Q: The target is a Roadblock/LAMTOR2 domain-containing protein from a Verrucomicrobiales bacterium.

Target sequence: MTPETRSANLNALRKSGSIYGVMLQRDQEVIYSNLPFTSDKARELSVVTDDIVCFYTKDGQVLDQLSFRYDGGNLVILLKEHHRLVVLHHSAEEVDSIAEAATSFLCDYLTGEAISSFMGSS

Starting binder: REERESLDLPPDEDGNPLTIRFEIYYDDDDDRPWITAEARRGNVTVTATARVSSPVGPEAFARYLVRLVR

The predicted pose of the binder on its target:
């Protein structure tokens, strides 16, 4: 999958539902982000997320989805293969559909990154 | 299969009441548990949900949320 195709797919995800922004990271490196930043808030969320991930992974568990609902917004975080896809959205009732779309995007992204693959009828 | 608990924690330094809640549930279609947790400080609330491979540490998960309700 070419970089231009990945950028188009990410933009398509951003336009679905009530999504305000997305961020994709690989090993703590930001690959793409249009999240509105407040440095202190982003840092607090990052620290808490890292603590939770560490807590579960030290026990040999798989943590593949983490979502937060707080006053003023909702976050869904998909975790797979050293990648973290963060989605900021407004509607709590759309969490399941947003998580499903984000999961599909991340799986397709990782398939294209590792080896070209024919996903067939996807 | 569901496990629900609510705990009152010591108030914060301003005297606001602080509670955590947590529960474990399983999706009918999947053996993988979900952990839902909430931290509340006065009128400020954060809820979080994690999909994990086994139902470990729901209280610890909830305690991590306390930092977010400050």

A: Every structure and outcome here is a prediction, with no measured affinity behind it.

Q: With the starting binder as the reference, what do the mutations I35V, A60I and R70K do?

A: The design ranks worse. Ile60, on the binder's helix, rests against target Phe55 as alanine did, Val35 still only grazes target Tyr56, and position 70 makes no lasting contact. Binder Ser54 loses a hydrogen bond to target Gln61, but no single mutation can be blamed.

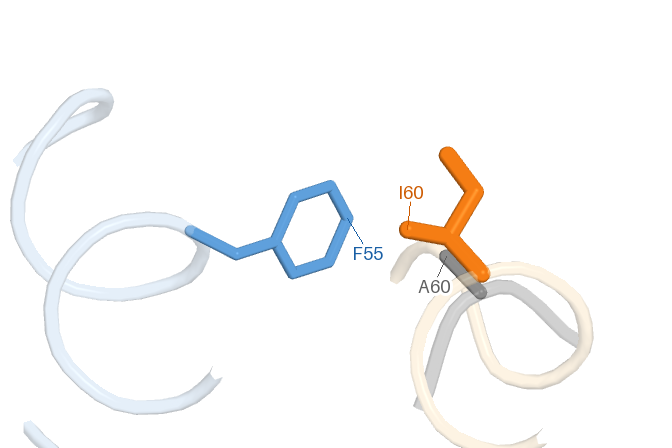
A60I beside target Phe55, with the old side chain gray, the new one orange and target residues blue. Throughout, dashed lines are the polar contacts of just the one model drawn; only those that persist from model to model count as bonds in the text.

Q: What about R51W and A60L?

A: This step ranks worse. On the binder's fourth strand, Arg51 had a salt bridge and a backbone hydrogen bond with target Asp64. Tryptophan loses both, though it keeps the backbone bond to target Gln65 and leans against that residue. Leu60 still meets target Phe55.

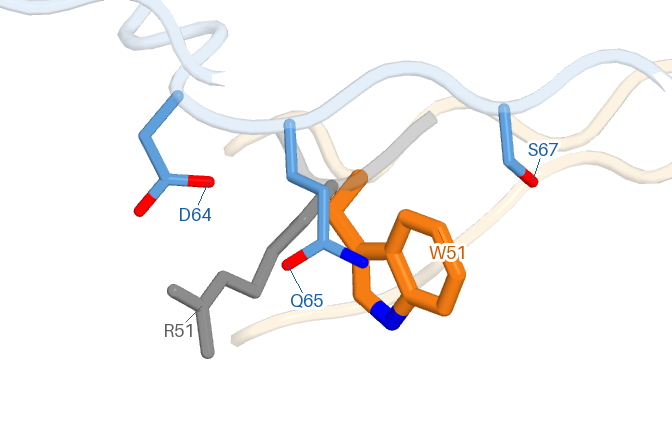
R51W with target Asp64, Gln65 and Ser67.

Q: And A48G, R51A and G57N?

A: They rank far worse. Ala51 keeps the backbone bonds but cannot form the salt bridge, and Gly48 gives up close contact with target Phe68. Glycine may also loosen the strand. In the following loop, Asn57 gains contact with target Phe55 and a backbone bond to target Tyr56, without rescuing the design.

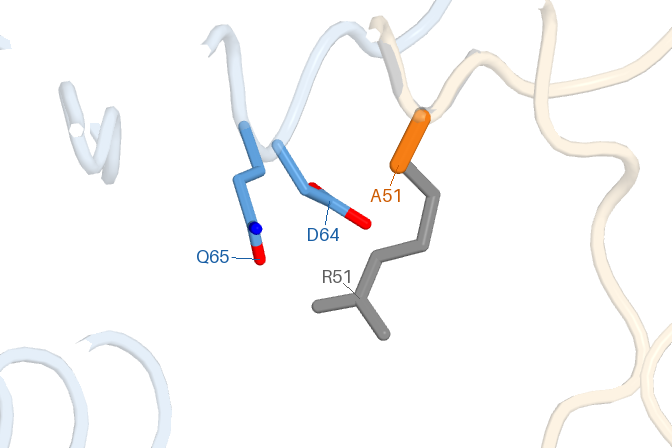
R51A with target Asp64 and Gln65.

Q: How do I35Y and R67V fare?

A: Far worse than the reference. Helix position 67 trades target Val48 for Glu44 and Leu45, while Tyr35 finds no stable partner. Binder Arg51 and Ser53 lose hydrogen bonds to target Asp64 and Val62, suggesting that one end of the strand pairing comes loose.

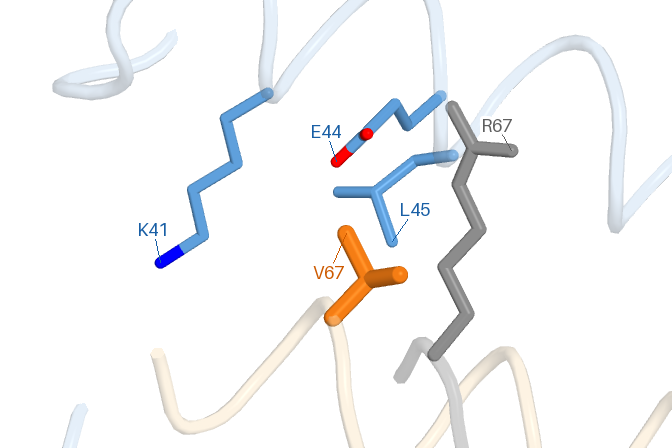
R67V with target Lys41, Glu44 and Leu45, the old binder overlaid on the new pose.

Q: What happens with V52A and S53D?

A: The result ranks far worse, and the binder cannot be placed reliably. At the strand's end, Val52 lay against target Tyr56 and Ser53 hydrogen-bonded to the backbone of target Val62. Alanine offers less nonpolar surface, and aspartate cannot donate a side-chain hydrogen bond as serine can, so either could be responsible.

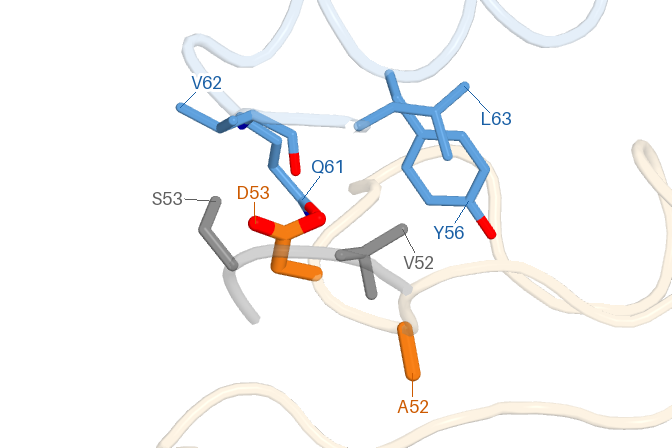
S53D and V52A with target Tyr56, Gln61, Val62 and Leu63, the variant overlaid on the earlier pose.

Q: What comes of I35F and Y64A?

A: These rank far worse, with no dependable binding arrangement. Binder Tyr64 covered Asp51, Ile52 and Phe55 on the target's helix, a patch too broad for alanine. Phenylalanine at 35, in the third strand, may also crowd its surroundings.

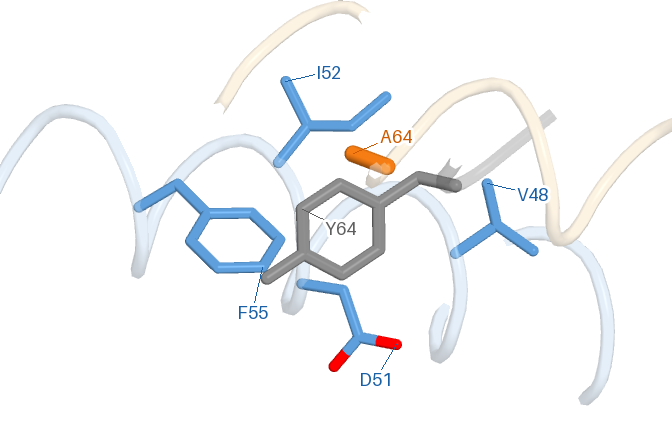
Y64A with target Val48, Asp51, Ile52 and Phe55.

Q: And T45E, R51Y and S54H?

A: The combination ranks far worse. Tyr51 loses the salt bridge and the backbone bonds to target Asp64 and Gln65. His54 keeps a backbone bond to target Gln61 but replaces serine's other hydrogen bond with simple contact. Glu45 only brushes target Asp71, a like charge.

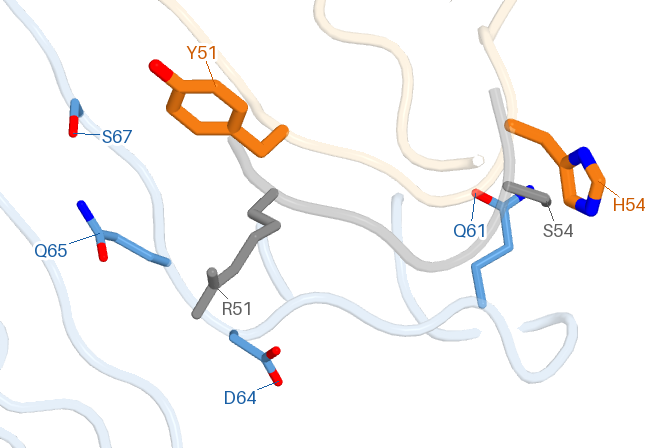
R51Y and S54H with target Gln61, Asp64, Gln65 and Ser67.

Q: What do A48R and L65F do?

A: They rank far worse, and the binder docks differently. Strand residue Ala48 and helix residue Leu65 both sat against target Phe68. Now Arg48 has no lasting contact, and Phe65 meets target Tyr70, Gly73, Leu75 and Leu88. The original fit probably lacks room for one or both larger side chains.

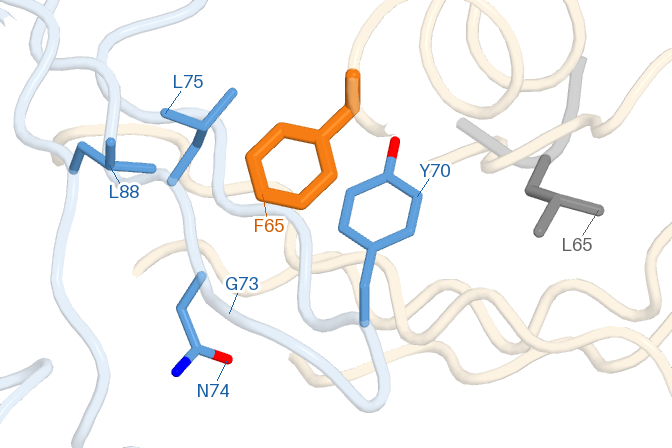
L65F with target Tyr70, Gly73, Asn74, Leu75 and Leu88, the old binder overlaid on the new pose.

Q: How about P33V, A50P and A60R?

A: That design ranks worse. Loop position 33 stays off the target, and Arg60 keeps the contact with target Phe55. Pro50 reaches target Tyr56 and Leu66 more fully than alanine did, but binder Phe61 and Leu65 lose target Leu66 and Phe68. Proline may distort the strand and displace the helix.

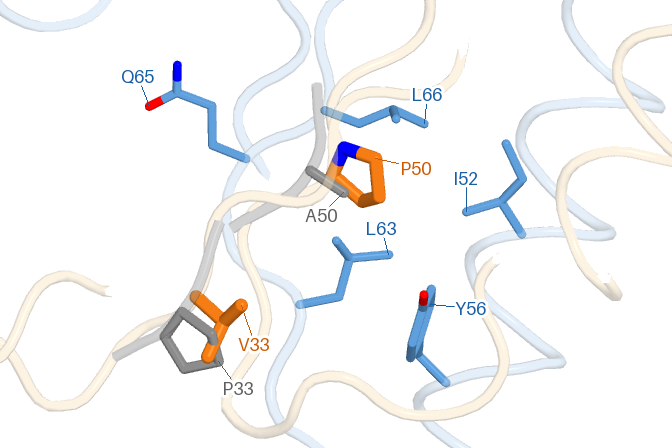
A50P and P33V with target Ile52, Tyr56, Leu63, Gln65 and Leu66.

Q: What if V52A is paired with L68K?

A: The pair ranks far worse, leaving the binder's position uncertain. Leu68, on the helix, nestled among target Glu44, Leu45, Val48 and Phe68, a largely nonpolar site where lysine's charge is probably costly. V52A also appeared in an earlier unplaceable design, so it could contribute.

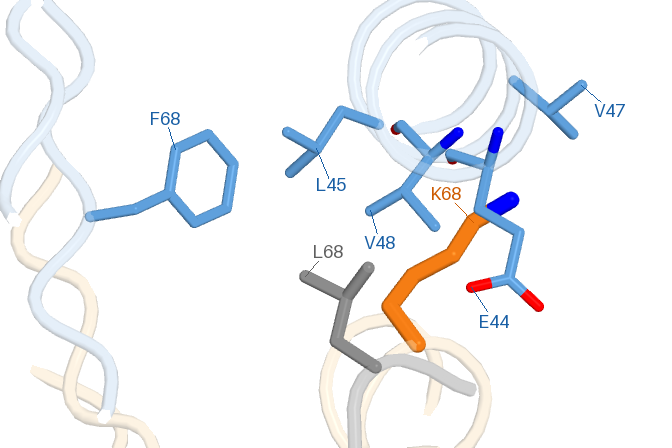
L68K with target Glu44, Leu45, Val47, Val48 and Phe68, the variant overlaid on the earlier pose.

Q: And I35Y with V56L?

A: Far worse is the ranking, and no trustworthy complex emerges. Loop residue Val56 touched target Gln61 and made a backbone bond to target Tyr56, while Ile35 hardly reached the target. Every design with an aromatic residue at 35 has fallen sharply, hinting at crowding within the binder.

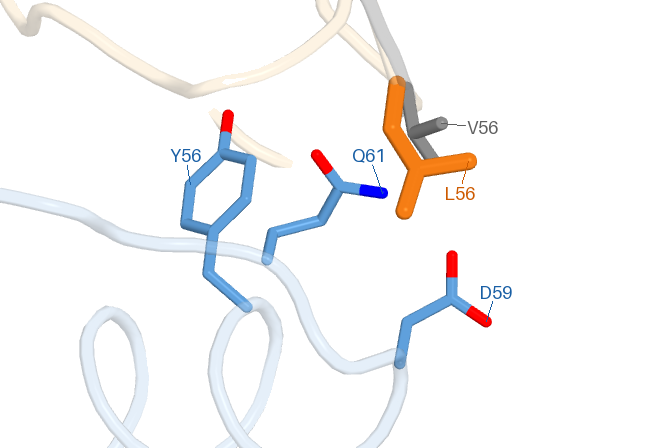
V56L with target Tyr56, Asp59 and Gln61.

Q: What do V56K and A60Q give?

A: A design that ranks better and becomes the reference. Lys56 keeps the backbone bond to target Tyr56 but leaves target Gln61. Gln60 still meets target Phe55, and binder Phe61 gains target Tyr56. Lysine may suit the nearby negative charge of target Asp59, though no salt bridge appears and neither mutation is tested alone.

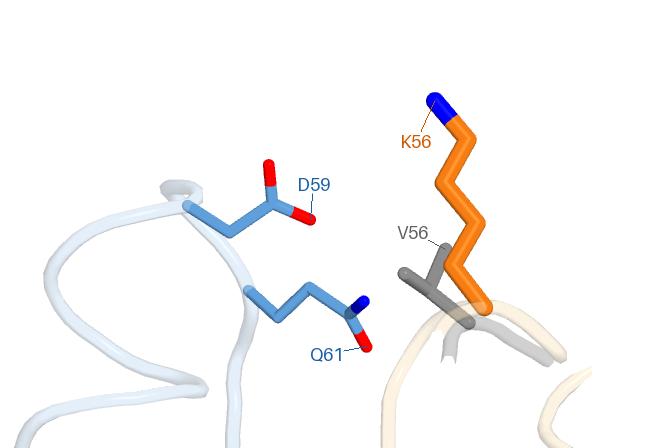
V56K with target Asp59 and Gln61.

Q: From that reference, what about A50M and Q60L?

A: They rank far worse, with no reliable placement. Ala50 lay just within reach of target Leu63, Gln65 and Leu66, and methionine may be too long for that space. Leucine also replaces the glutamine beside target Phe55, but an earlier Leu60 design still docked, which casts more suspicion on Met50.

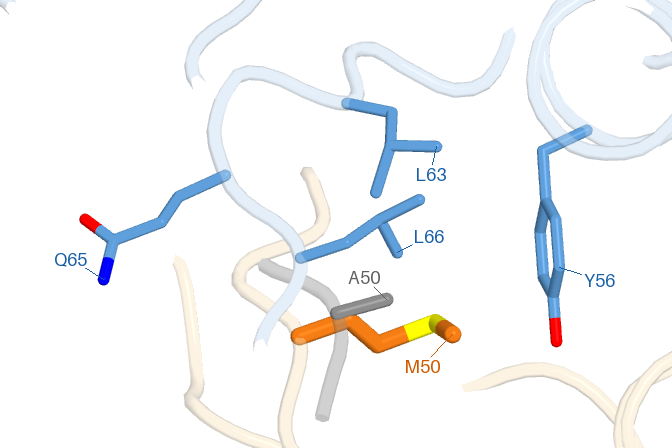
A50M with target Tyr56, Leu63, Gln65 and Leu66.

Q: How do R51K and Y64I compare?

A: They rank worse. Lys51 preserves the backbone bonds to target Asp64 and Gln65, and Ile64 touches target Asp51, Ile52 and Phe55 just as tyrosine did. The contacts do not explain the drop.

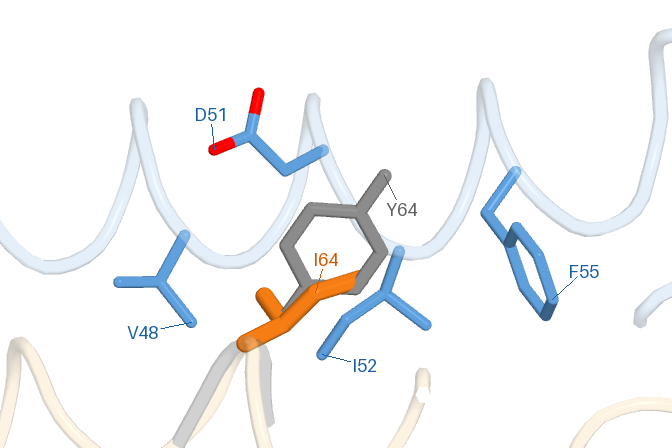
Y64I with target Val48, Asp51, Ile52 and Phe55.

Q: And T47Y, T49Y and Y64S?

A: This set ranks worse. The new strand tyrosines keep their backbone bonds to target Arg69 and Ser67, and Tyr49 adds contact with that serine. Ser64 retains target Ile52 but loses Asp51 and Phe55, so poorer coverage of the target's helix is a plausible cause.

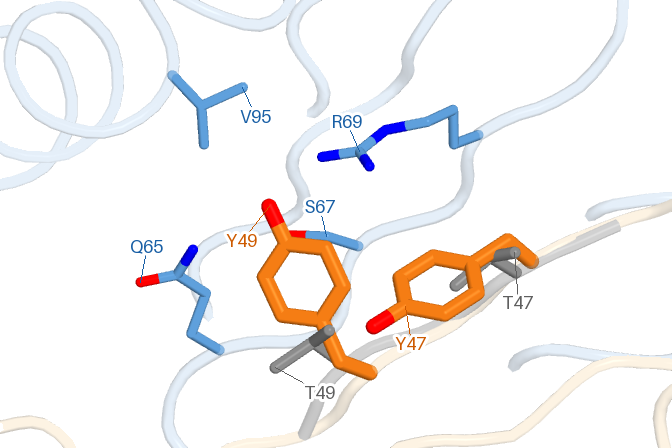
T49Y and T47Y with target Gln65, Ser67, Arg69 and Val95.

Q: What follows from T49M and G57F?

A: The ranking is about level, so the reference stays. Met49 keeps the backbone bond to target Ser67, and Phe57 adds contact with target Phe55, Tyr56 and Asp59. Binder Arg51 and Lys56 form salt bridges with target Asp64 and Asp59, while binder Ser54 loses a hydrogen bond to target Gln61. The added contacts bring no net benefit.

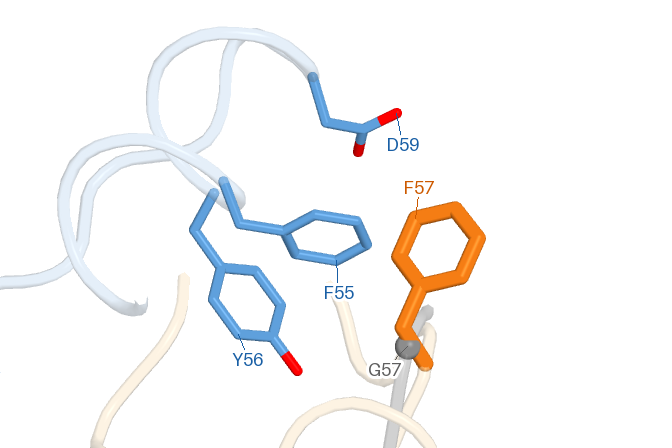
G57F with target Phe55, Tyr56 and Asp59.

Q: What about T45I and T47W?

A: They rank about the same and are not kept. Ile45 stays at the fringe of the interface, like threonine. Trp47 keeps the backbone bond to target Arg69 and also lies against that residue. Backbone pairing can accept varied side chains, which may explain the tolerance.

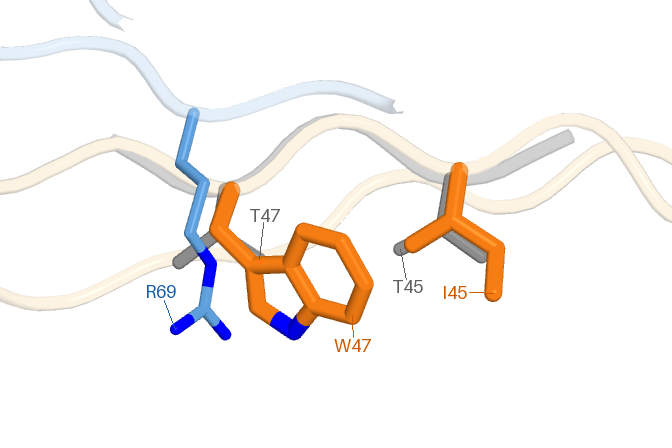
T47W and T45I with target Arg69.

Q: And E3R, T45V and V46A?

A: This step ranks better and becomes the reference. Arg3, like the glutamate before it, stays clear of the target, and strand residues Val45 and Ala46 only skim target Arg69 and Tyr70. Binder Val52 gains target Leu63 and binder Leu68 gains target Tyr70, while binder Lys56 loses its backbone bond to target Tyr56. The benefit may be indirect, through slightly altered seating.

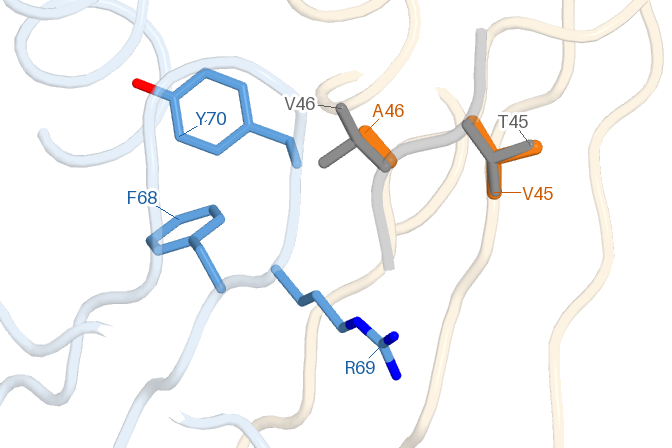
T45V and V46A with target Phe68, Arg69 and Tyr70.

Q: Which design is best overall?

A: The one carrying E3R, T45V, V46A, V56K and A60Q, which ranks better than the start and has a confidently predicted interface.

Final binder: RERRESLDLPPDEDGNPLTIRFEIYYDDDDDRPWITAEARRGNVVATATARVSSPKGPEQFARYLVRLVR

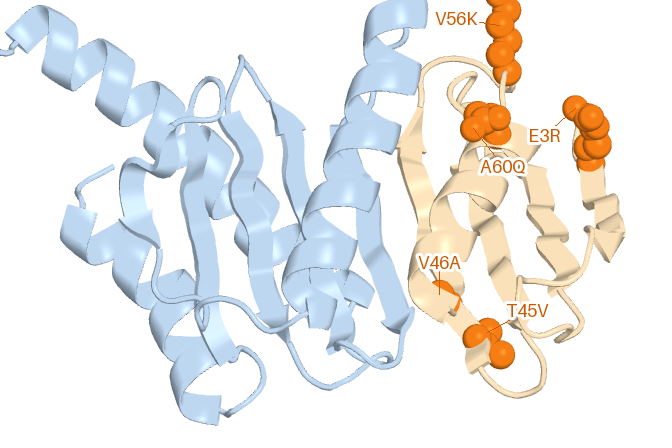
The final complex, target pale blue and binder pale orange, with side chains changed from the start as orange spheres.

Q: What does this target want from a binder?

A: The predictions favor a strand that pairs with the target's strand, alongside a helix that covers its nonpolar surface. Binder positions 47, 49 and 51 bond through their backbones to target Arg69, Ser67, Gln65 and Asp64. Positions 47 and 49 tolerate larger side chains, while arginine looks preferable at 51. Binder Arg32 supplies a salt bridge to target Asp64, binder Trp34 rests on target Gln65, and binder Ser53 and Ser54 hydrogen-bond to target Val62 and Gln61.

The favored nonpolar fit uses small alanines at binder positions 48 and 50, with Val52 against target Tyr56 and Leu63. On the binder's helix, Phe61 and Tyr64 cover the patch around target Ile52, Leu65 and Leu68 meet target Phe68, and Arg67 lies along target Val47 and Val48. Binder Lys56 and Gln60 are favored as a pair.

The predictions argue against aromatics at binder position 35, bulk at 48 or 50, proline in the pairing strand, shrinking 52 or 64, and charge at 68. Because the mutations always come in groups, each of these preferences is an inference.